# Fitting a minibinder to the helical surface of MarR

The surface in front of us is built mostly from helices, with a few loops among them. It offers exposed valines and leucines, a neighboring phenylalanine and tyrosine, and a scattering of polar and charged side chains. It belongs to MarR, a transcriptional regulator from Actinomycetes, and our 91-residue minibinder covers it with two helices and a loop.

Here is the target: MRVTDVDPITRVRQSLQRQVVAAVLGNEKVARAHGLLVTDLQTLHLLVLREDVRTPSQISDATGMPTSTVTKLIDRLETAGYVRRRPDPADRRKTVLELVAESIAPLRVLYGRTDQEFDDLSRQFTDSELDTVARYLDAVSGFYQIDRLRP

And here is the starting binder: MSEAERGMRELGREVLREIIRHLMGFLREIEREIREAKAAGDRERAGKLHDRAEMFYYHVRYLKRLLLVPDSNPDVLELERMVERVRRAYR

In silico complex, binder last:
């Protein structure tokens, strides 16, 4: 009996589990290597992906972290040079975060290099196979609402 | 509940279980290190360790919500107990 010789549904489930676990643990390693906590990296990803999330309260709502925790996280990100605090043009009593493009650029290069490696891996499969995989992954994402990052 | 929905909920539980398992050993080590730091009078180190444990906790809670795992899940409850141990060690 081969280790992976189970029905296709079970095989896909186990593969997804391994991939997600590996990604989460990998994010911890990346954060540590850059002197960040895993939630610091998580929040930077959120700010890059969601232009509508720029205030402490919006971060707290999106992540489930208490406001006091978010404030400390913002302090770390600002000290590290990833963000700057600015007064909200619509309400100067409020603070909005501005991303520092120069500091974010190295993170984008890392993801770009990962994308190239992913593309090389994908070329081992036919277009039809990749279309099927894409449909399946979209269905999984829709079920978990993973792409929407909602509480 | 459909069979597909049941399968996806099981996947979410399995993923979160594995993540929690990897983090539990790390949190036990943080608890020990906090006690050592306090015994040495090193409040700054104890505080940094406590902050690291809190950030792991909130990261897992974020993932729990994404994976549709309820607060009543046994692995989540075990994590909550471990985090409370770390908090007590810091106090």
């Amino acid at each position: 009996m081969r280790v992976t010789d189970v029905d296709p549904i079970t095989r896909v489930r186990q593969s997804l589990q391994r991939q997600v676990v590996a990604a989460v643990l990998g994010n911890e390693k990346v954060a540590r290597a850059h002197g960040l906590l895993v939630t610091d990296l998580q929040t930077l990803h959120l700010l890059v992906l969601r232009e509508d999330v720029r205030t402490p309260s919006q971060i707290s709502d999106a992540t489930g972290m208490p406001t006091s925790t978010v404030t400390k996280l913002i302090d770390r990100l600002e000290t590290a040079g990833y963000v700057r605090r600015r007064p909200d043009p619509a309400d100067r009593r409020k603070t909005v975060l501005e991303l520092v493009a120069e500091s974010i650029a190295p993170l984008r290069v890392l993801y770009g290099r990962t994308d190239q490696e992913f593309d090389d891996l994908s070329r081992q499969f036919t277009d039809s196979e990749l279309d099927t995989v894409a449909r399946y992954l979209d269905a999984v994402s829709g079920f978990y609402q993973i792409d929407r990052l909602r509480p | 509940m459909s069979e597909a929905e049941r399968g996806m909920r099981e996947l979410g539980r399995e993923v979160l279980r594995e993540i929690i398992r990897h983090l539990m050993g790390f949190l036990r080590e943080i608890e020990r290190e906090i006690r050592e730091a306090k015994a040495a009078g090193d409040r700054e180190r104890a505080g940094k360790l406590h902050d690291r444990a809190e950030m792991f906790y909130y990261h897992v809670r974020y993932l729990k919500r994404l994976l549709l795992v309820p607060d009543s899940n046994p692995d989540v409850l075990e994590l909550e107990r471990m985090v409370e141990r770390v908090r007590r060690a810091y106090r």

However plausible they look, all the structures and binding effects here are computed, not measured. We compare each trial with the reference, meaning the best design so far, and every substitution is in the binder.

## 1. F56Y

We begin on the binder's second helix, where Phe56 rests against the target's Glu28. With F56Y, predicted binding is stronger. The tyrosine keeps that contact, adds a hydrogen bond to Glu28 and reaches the target's Val38, while binder Glu18 settles against target Val21. The hydroxyl probably helps by giving the carboxylate a polar partner. We carry Tyr56 forward.

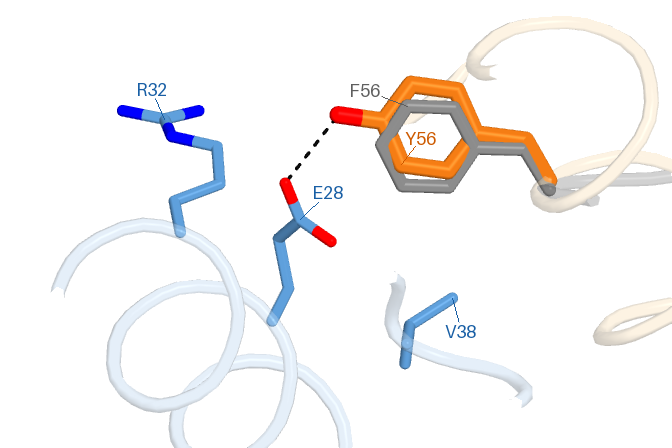
F56Y beside target Glu28, Arg32 and Val38, with the old side chain gray, the new one orange and target residues blue. Here and below, any dashes link polar atoms that lie close in one sampled model; the text counts only contacts that most of the models share.

## 2. V15H

On the first helix, V15H replaces a valine lying against the target's Gln17 and Val20. This variant is predicted to bind far worse. The histidine cannot be placed reliably, so we have no contacts to interpret, though a rigid, polar ring may suit this partly greasy spot poorly. The reference stands.

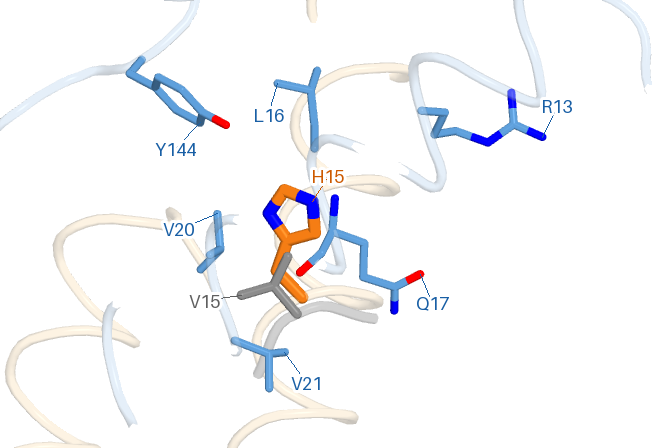
V15H among target residues including Leu16, Gln17, Val20 and Val21.

## 3. V15M and L66R

Now V15M changes that same valine, and L66R replaces a leucine touching the target's Arg148. Together they are predicted to bind better.

Met15 retains the target's Gln17 and Val20 and extends to Leu16, whereas Arg66 only grazes the target's Tyr144 and Gln145. Elsewhere, binder Glu18 gains a hydrogen bond to target Gln17, and binder His59 loses one to target Gln42. Methionine's flexible, nonpolar reach is an attractive explanation, but we cannot divide the credit. Both substitutions enter the reference.

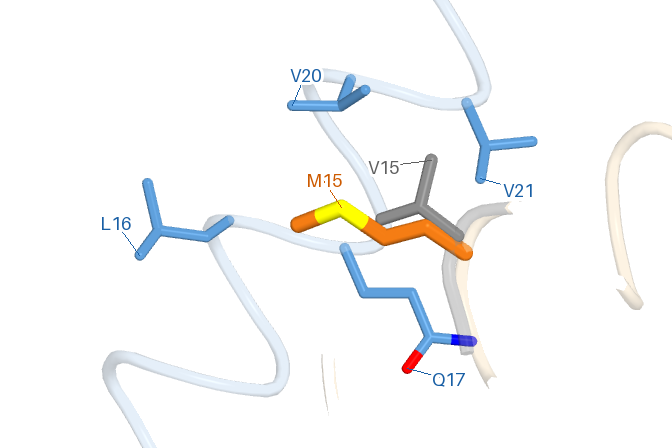
V15M with target Leu16, Gln17, Val20 and Val21.

## 4. M55S

Met55, on the second helix, touches the target's Leu37, Thr39 and Thr69. M55S shortens it considerably, and predicted binding is stronger.

Serine keeps Leu37 and Thr39 but gives up Thr69. Meanwhile, binder His59 recovers its hydrogen bond to target Gln42, and binder Arg52 comes against target Arg32. Perhaps a small side chain lets its neighbors seat more comfortably. We keep Ser55.

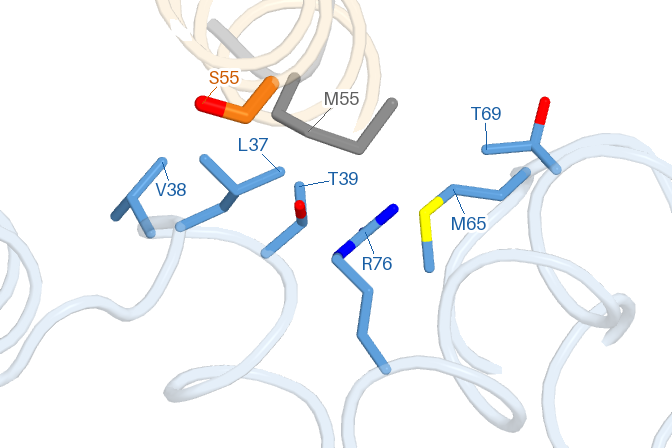
M55S near target residues including Leu37, Thr39 and Thr69.

## 5. Y58F

A turn along the helix, Y58F removes the hydroxyl from a ring lying on the target's Met65, Pro66 and Thr69. Predicted binding is about the same. Phenylalanine touches the same residues, suggesting that the ring does the work here. The reference keeps Tyr58.

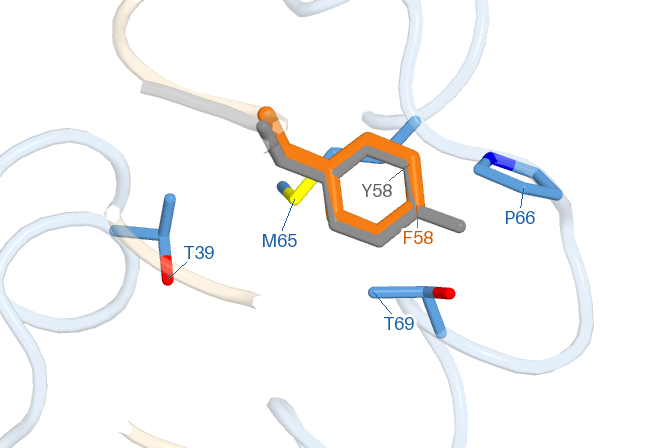
Y58F with target Thr39, Met65, Pro66 and Thr69.

## 6. L67Y

At the end of the second helix, Leu67 just brushes the target's Tyr144. L67Y leaves predicted binding essentially unchanged. The tyrosine sits against target Val20 and Tyr144, but binder Glu14 loses a salt bridge to target Arg13, and binder Met15 loses target Leu16. Gains and losses may cancel, and we stay with leucine.

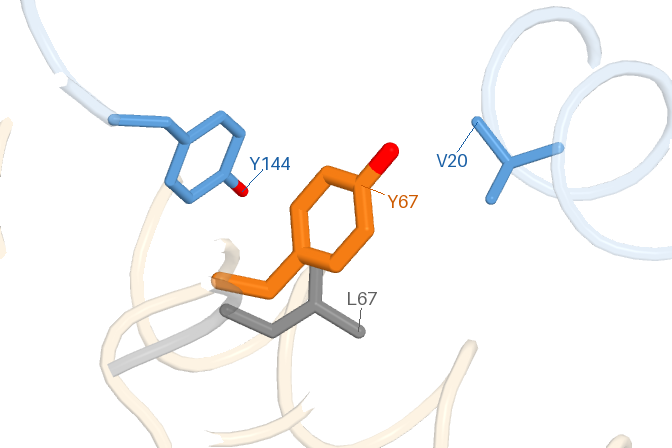
L67Y beside target Val20 and Tyr144.

## 7. M15R and Y62F

M15R puts a charge where methionine meets the target's Leu16, Gln17 and Val20, and Y62F trims a tyrosine touching the target's Gln42 and Thr63. Predicted binding is much weaker.

Arg15 no longer touches Leu16, and Phe62 loses Thr63. The binder's Glu14 salt bridge and Glu18 hydrogen bond also go, although a backbone hydrogen bond appears between Glu14 and target Gln17. A charge beside nonpolar residues could be costly, but Y62F may contribute too. We keep neither.

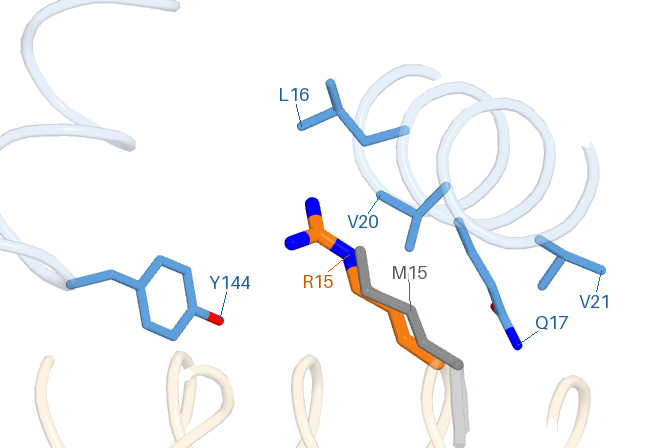
M15R among target residues including Leu16, Gln17 and Val20.

## 8. F26W and H59E

Here F26W enlarges a first-helix ring resting on the target's Glu28. H59E replaces the histidine that touches target Val38 and hydrogen-bonds to target Gln42. The pair is predicted to bind about as well as the reference.

Trp26 adds contact with target Leu25, Glu59 retains only Val38, and binder Arg66 finds the backbone of target Ile146. These effects might offset each other, or each might be small. The reference is unchanged.

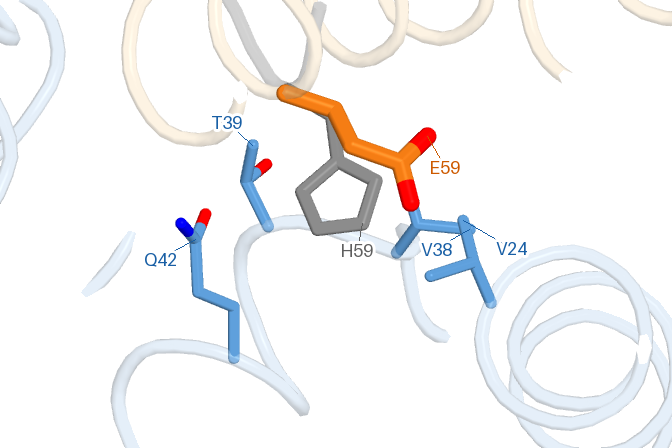
H59E with target Val24, Val38, Thr39 and Gln42.

## 9. L11E and R52I

Leu11, on the first helix, leans on the target's Arg13. Arg52, on the second, touches target Leu37 and the like-charged Arg32. With L11E and R52I, the design is predicted to bind worse.

Charge alone would argue for both substitutions. Yet Glu11 touches Arg13 without forming a salt bridge, binder Glu14 loses its own, and Ile52 scarcely reaches Leu37. Those losses may outweigh any relief from repulsion. Both are set aside.

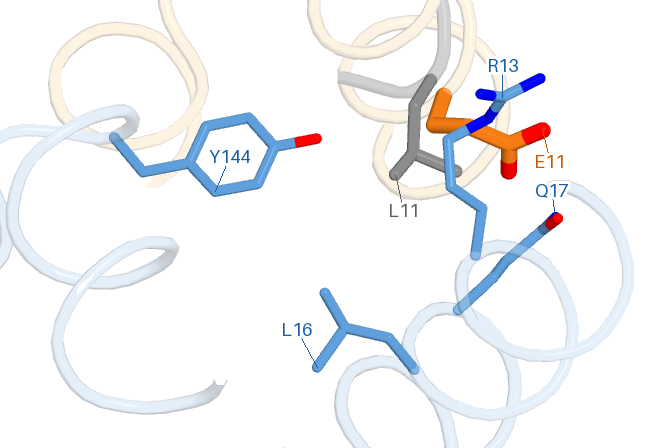
L11E with target Arg13, Leu16, Gln17 and Tyr144.

## 10. M15Y

M15Y brings an aromatic ring to the methionine's place against target Leu16, Gln17 and Val20. Predicted binding is weaker. Tyrosine touches the same residues, but binder Glu14 loses its salt bridge to target Arg13, and binder Glu18 its hydrogen bond to Gln17. The bulky ring seems to disturb its neighbors, so Met15 stays.

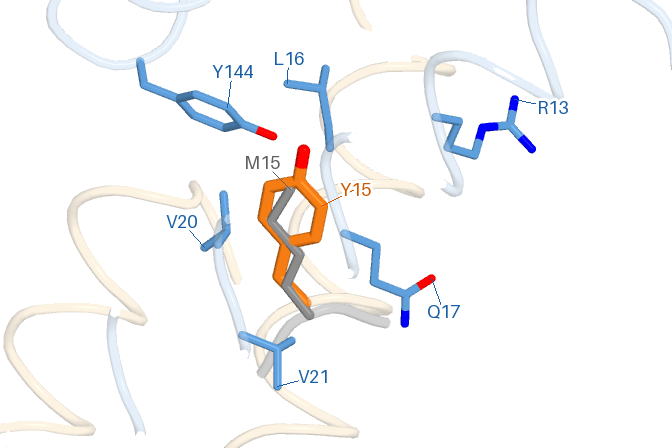
M15Y among target residues including Arg13, Leu16, Gln17 and Val20.

## 11. L11E and L67A

This trial pairs L11E, at the leucine against target Arg13, with L67A, at the leucine grazing target Tyr144. The result is weaker predicted binding.

Glu11 now does form a salt bridge with Arg13, while Ala67 has no lasting contact. Binder Glu5 loses target Phe143, and binder Met8 loses both target Val140 and its backbone hydrogen bond with Tyr144. The new bridge apparently cannot pay for loosening this patch, though either substitution could be responsible. We retain both leucines.

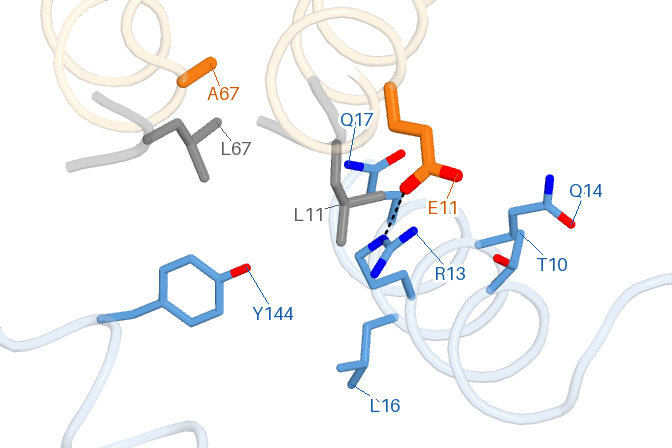
L11E and L67A with target residues including Arg13, Gln17 and Tyr144.

## 12. E14G and R66E

E14G removes the side chain that bridges to target Arg13. R66E reverses the charge of an arginine that, in the current reference, hydrogen-bonds to the backbone of target Gln145. Predicted binding hardly moves.

Gly14 and Glu66 only skim the target, and binder Glu18 loses its hydrogen bond as well. These polar links look dispensable, which cautions us against blaming earlier setbacks on their loss alone. Neither substitution is adopted.

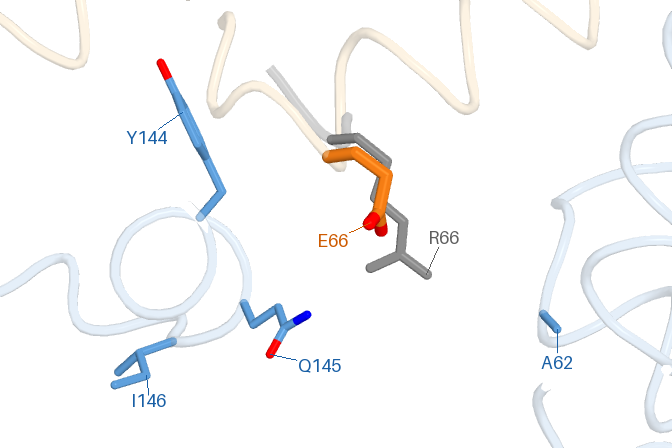
R66E with target Ala62, Tyr144, Gln145 and Ile146.

## 13. M8T and R52I

Met8, on the first helix, nestles against the target's Val140, Phe143 and Tyr144, with a backbone hydrogen bond to Tyr144. M8T comes with R52I, at the arginine beside target Arg32 and Leu37. This combination is predicted to bind worse.

Thr8 loses Val140 and the hydrogen bond, while Ile52 keeps Leu37. Binder Tyr56 trades contact with target Val38 for a hydrogen bond to Arg32. Threonine may be too short for its patch, but R52I could also be at fault. The reference holds.

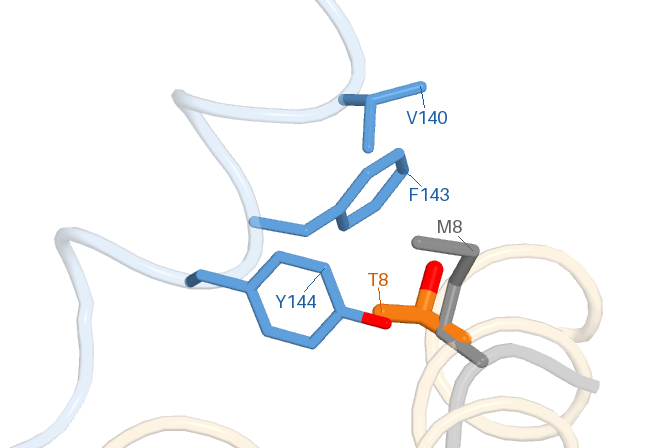
M8T against target Val140, Phe143 and Tyr144.

## 14. G7A and R66E

G7A adds a methyl group where the first helix passes lightly by target Arg13, and R66E again replaces the arginine bonded to target Gln145. We see no real change in predicted binding. Ala7 and Glu66 make only glancing contacts, suggesting that both positions are peripheral. We carry neither forward.

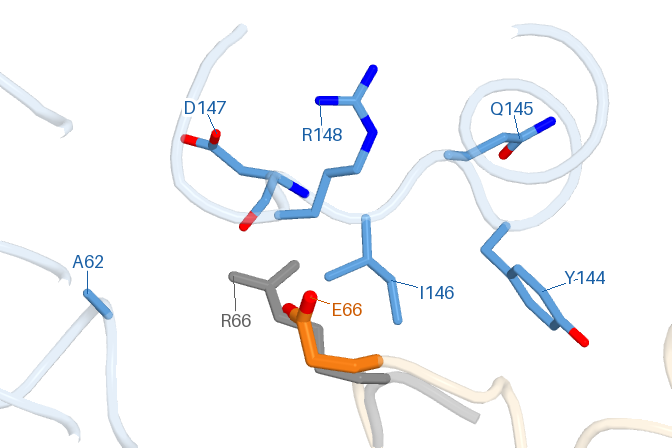
R66E near target residues including Tyr144, Gln145, Ile146 and Arg148.

## 15. R65K

Arg65, late in the second helix, only just reaches the target's Thr63 and Gly64. With R65K, predicted binding stays level. Lysine preserves the charge but finds no steady partner, and there was probably little to lose. Arg65 remains.

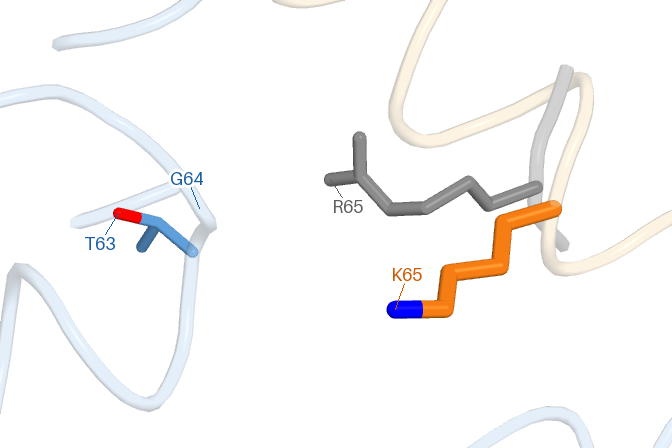
R65K beside target Thr63 and Gly64.

## 16. E18M

E18M replaces a first-helix glutamate that hydrogen-bonds to target Gln17 and touches target Val21. The variant is predicted to bind much like the reference. Met18 lies against both residues without the hydrogen bond, and binder Met15 exchanges target Leu16 for Val21. Packing may stand in for the polar contact. We keep Glu18.

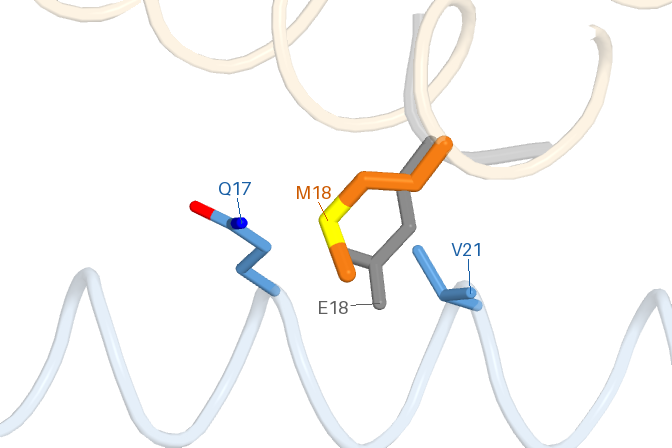
E18M with target Gln17 and Val21.

## What this surface asks of a binder

The best design overall comes from trial 4 and carries V15M, M55S, F56Y and L66R. It is predicted to bind far better than the start, and its interface is modelled with confidence.

Here is its sequence: MSEAERGMRELGREMLREIIRHLMGFLREIEREIREAKAAGDRERAGKLHDRAESYYYHVRYLKRRLLVPDSNPDVLELERMVERVRRAYR

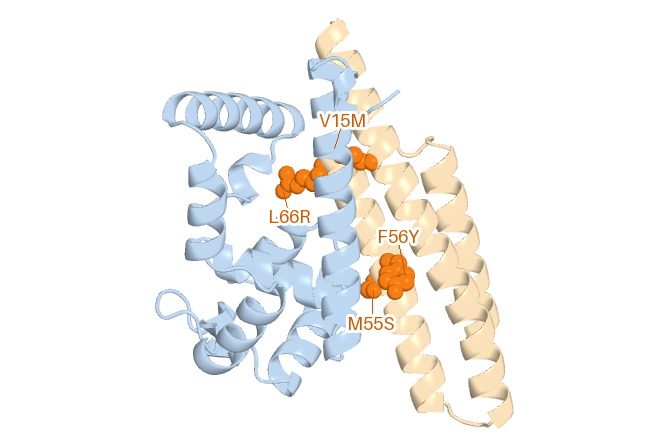
The whole final complex, with the target pale blue, the binder pale orange and side chains that differ from the start as orange spheres.

On the binder's first helix, the predictions favor flexible, nonpolar side chains: Met8 against target Val140, Phe143 and Tyr144, and Met15 against target Leu16, Gln17 and Val20. Part of that evidence comes from paired substitutions. Binder Ile19, Leu63 and Leu68 add nonpolar contacts, although we have not varied them.

On the second helix, they favor a small residue at 55 and a tyrosine at 56 that can hydrogen-bond to target Glu28. Either tyrosine or phenylalanine serves at 58. Binder positions 7, 14, 18, 65 and 66 tolerate the substitutions tried.

The predictions argue most clearly against histidine or tyrosine at 15. They also disfavor the combinations containing M15R, M8T, L11E or R52I, without isolating any one cause. Across this surface, they favor preserving close nonpolar packing over adding a charge pair at its expense.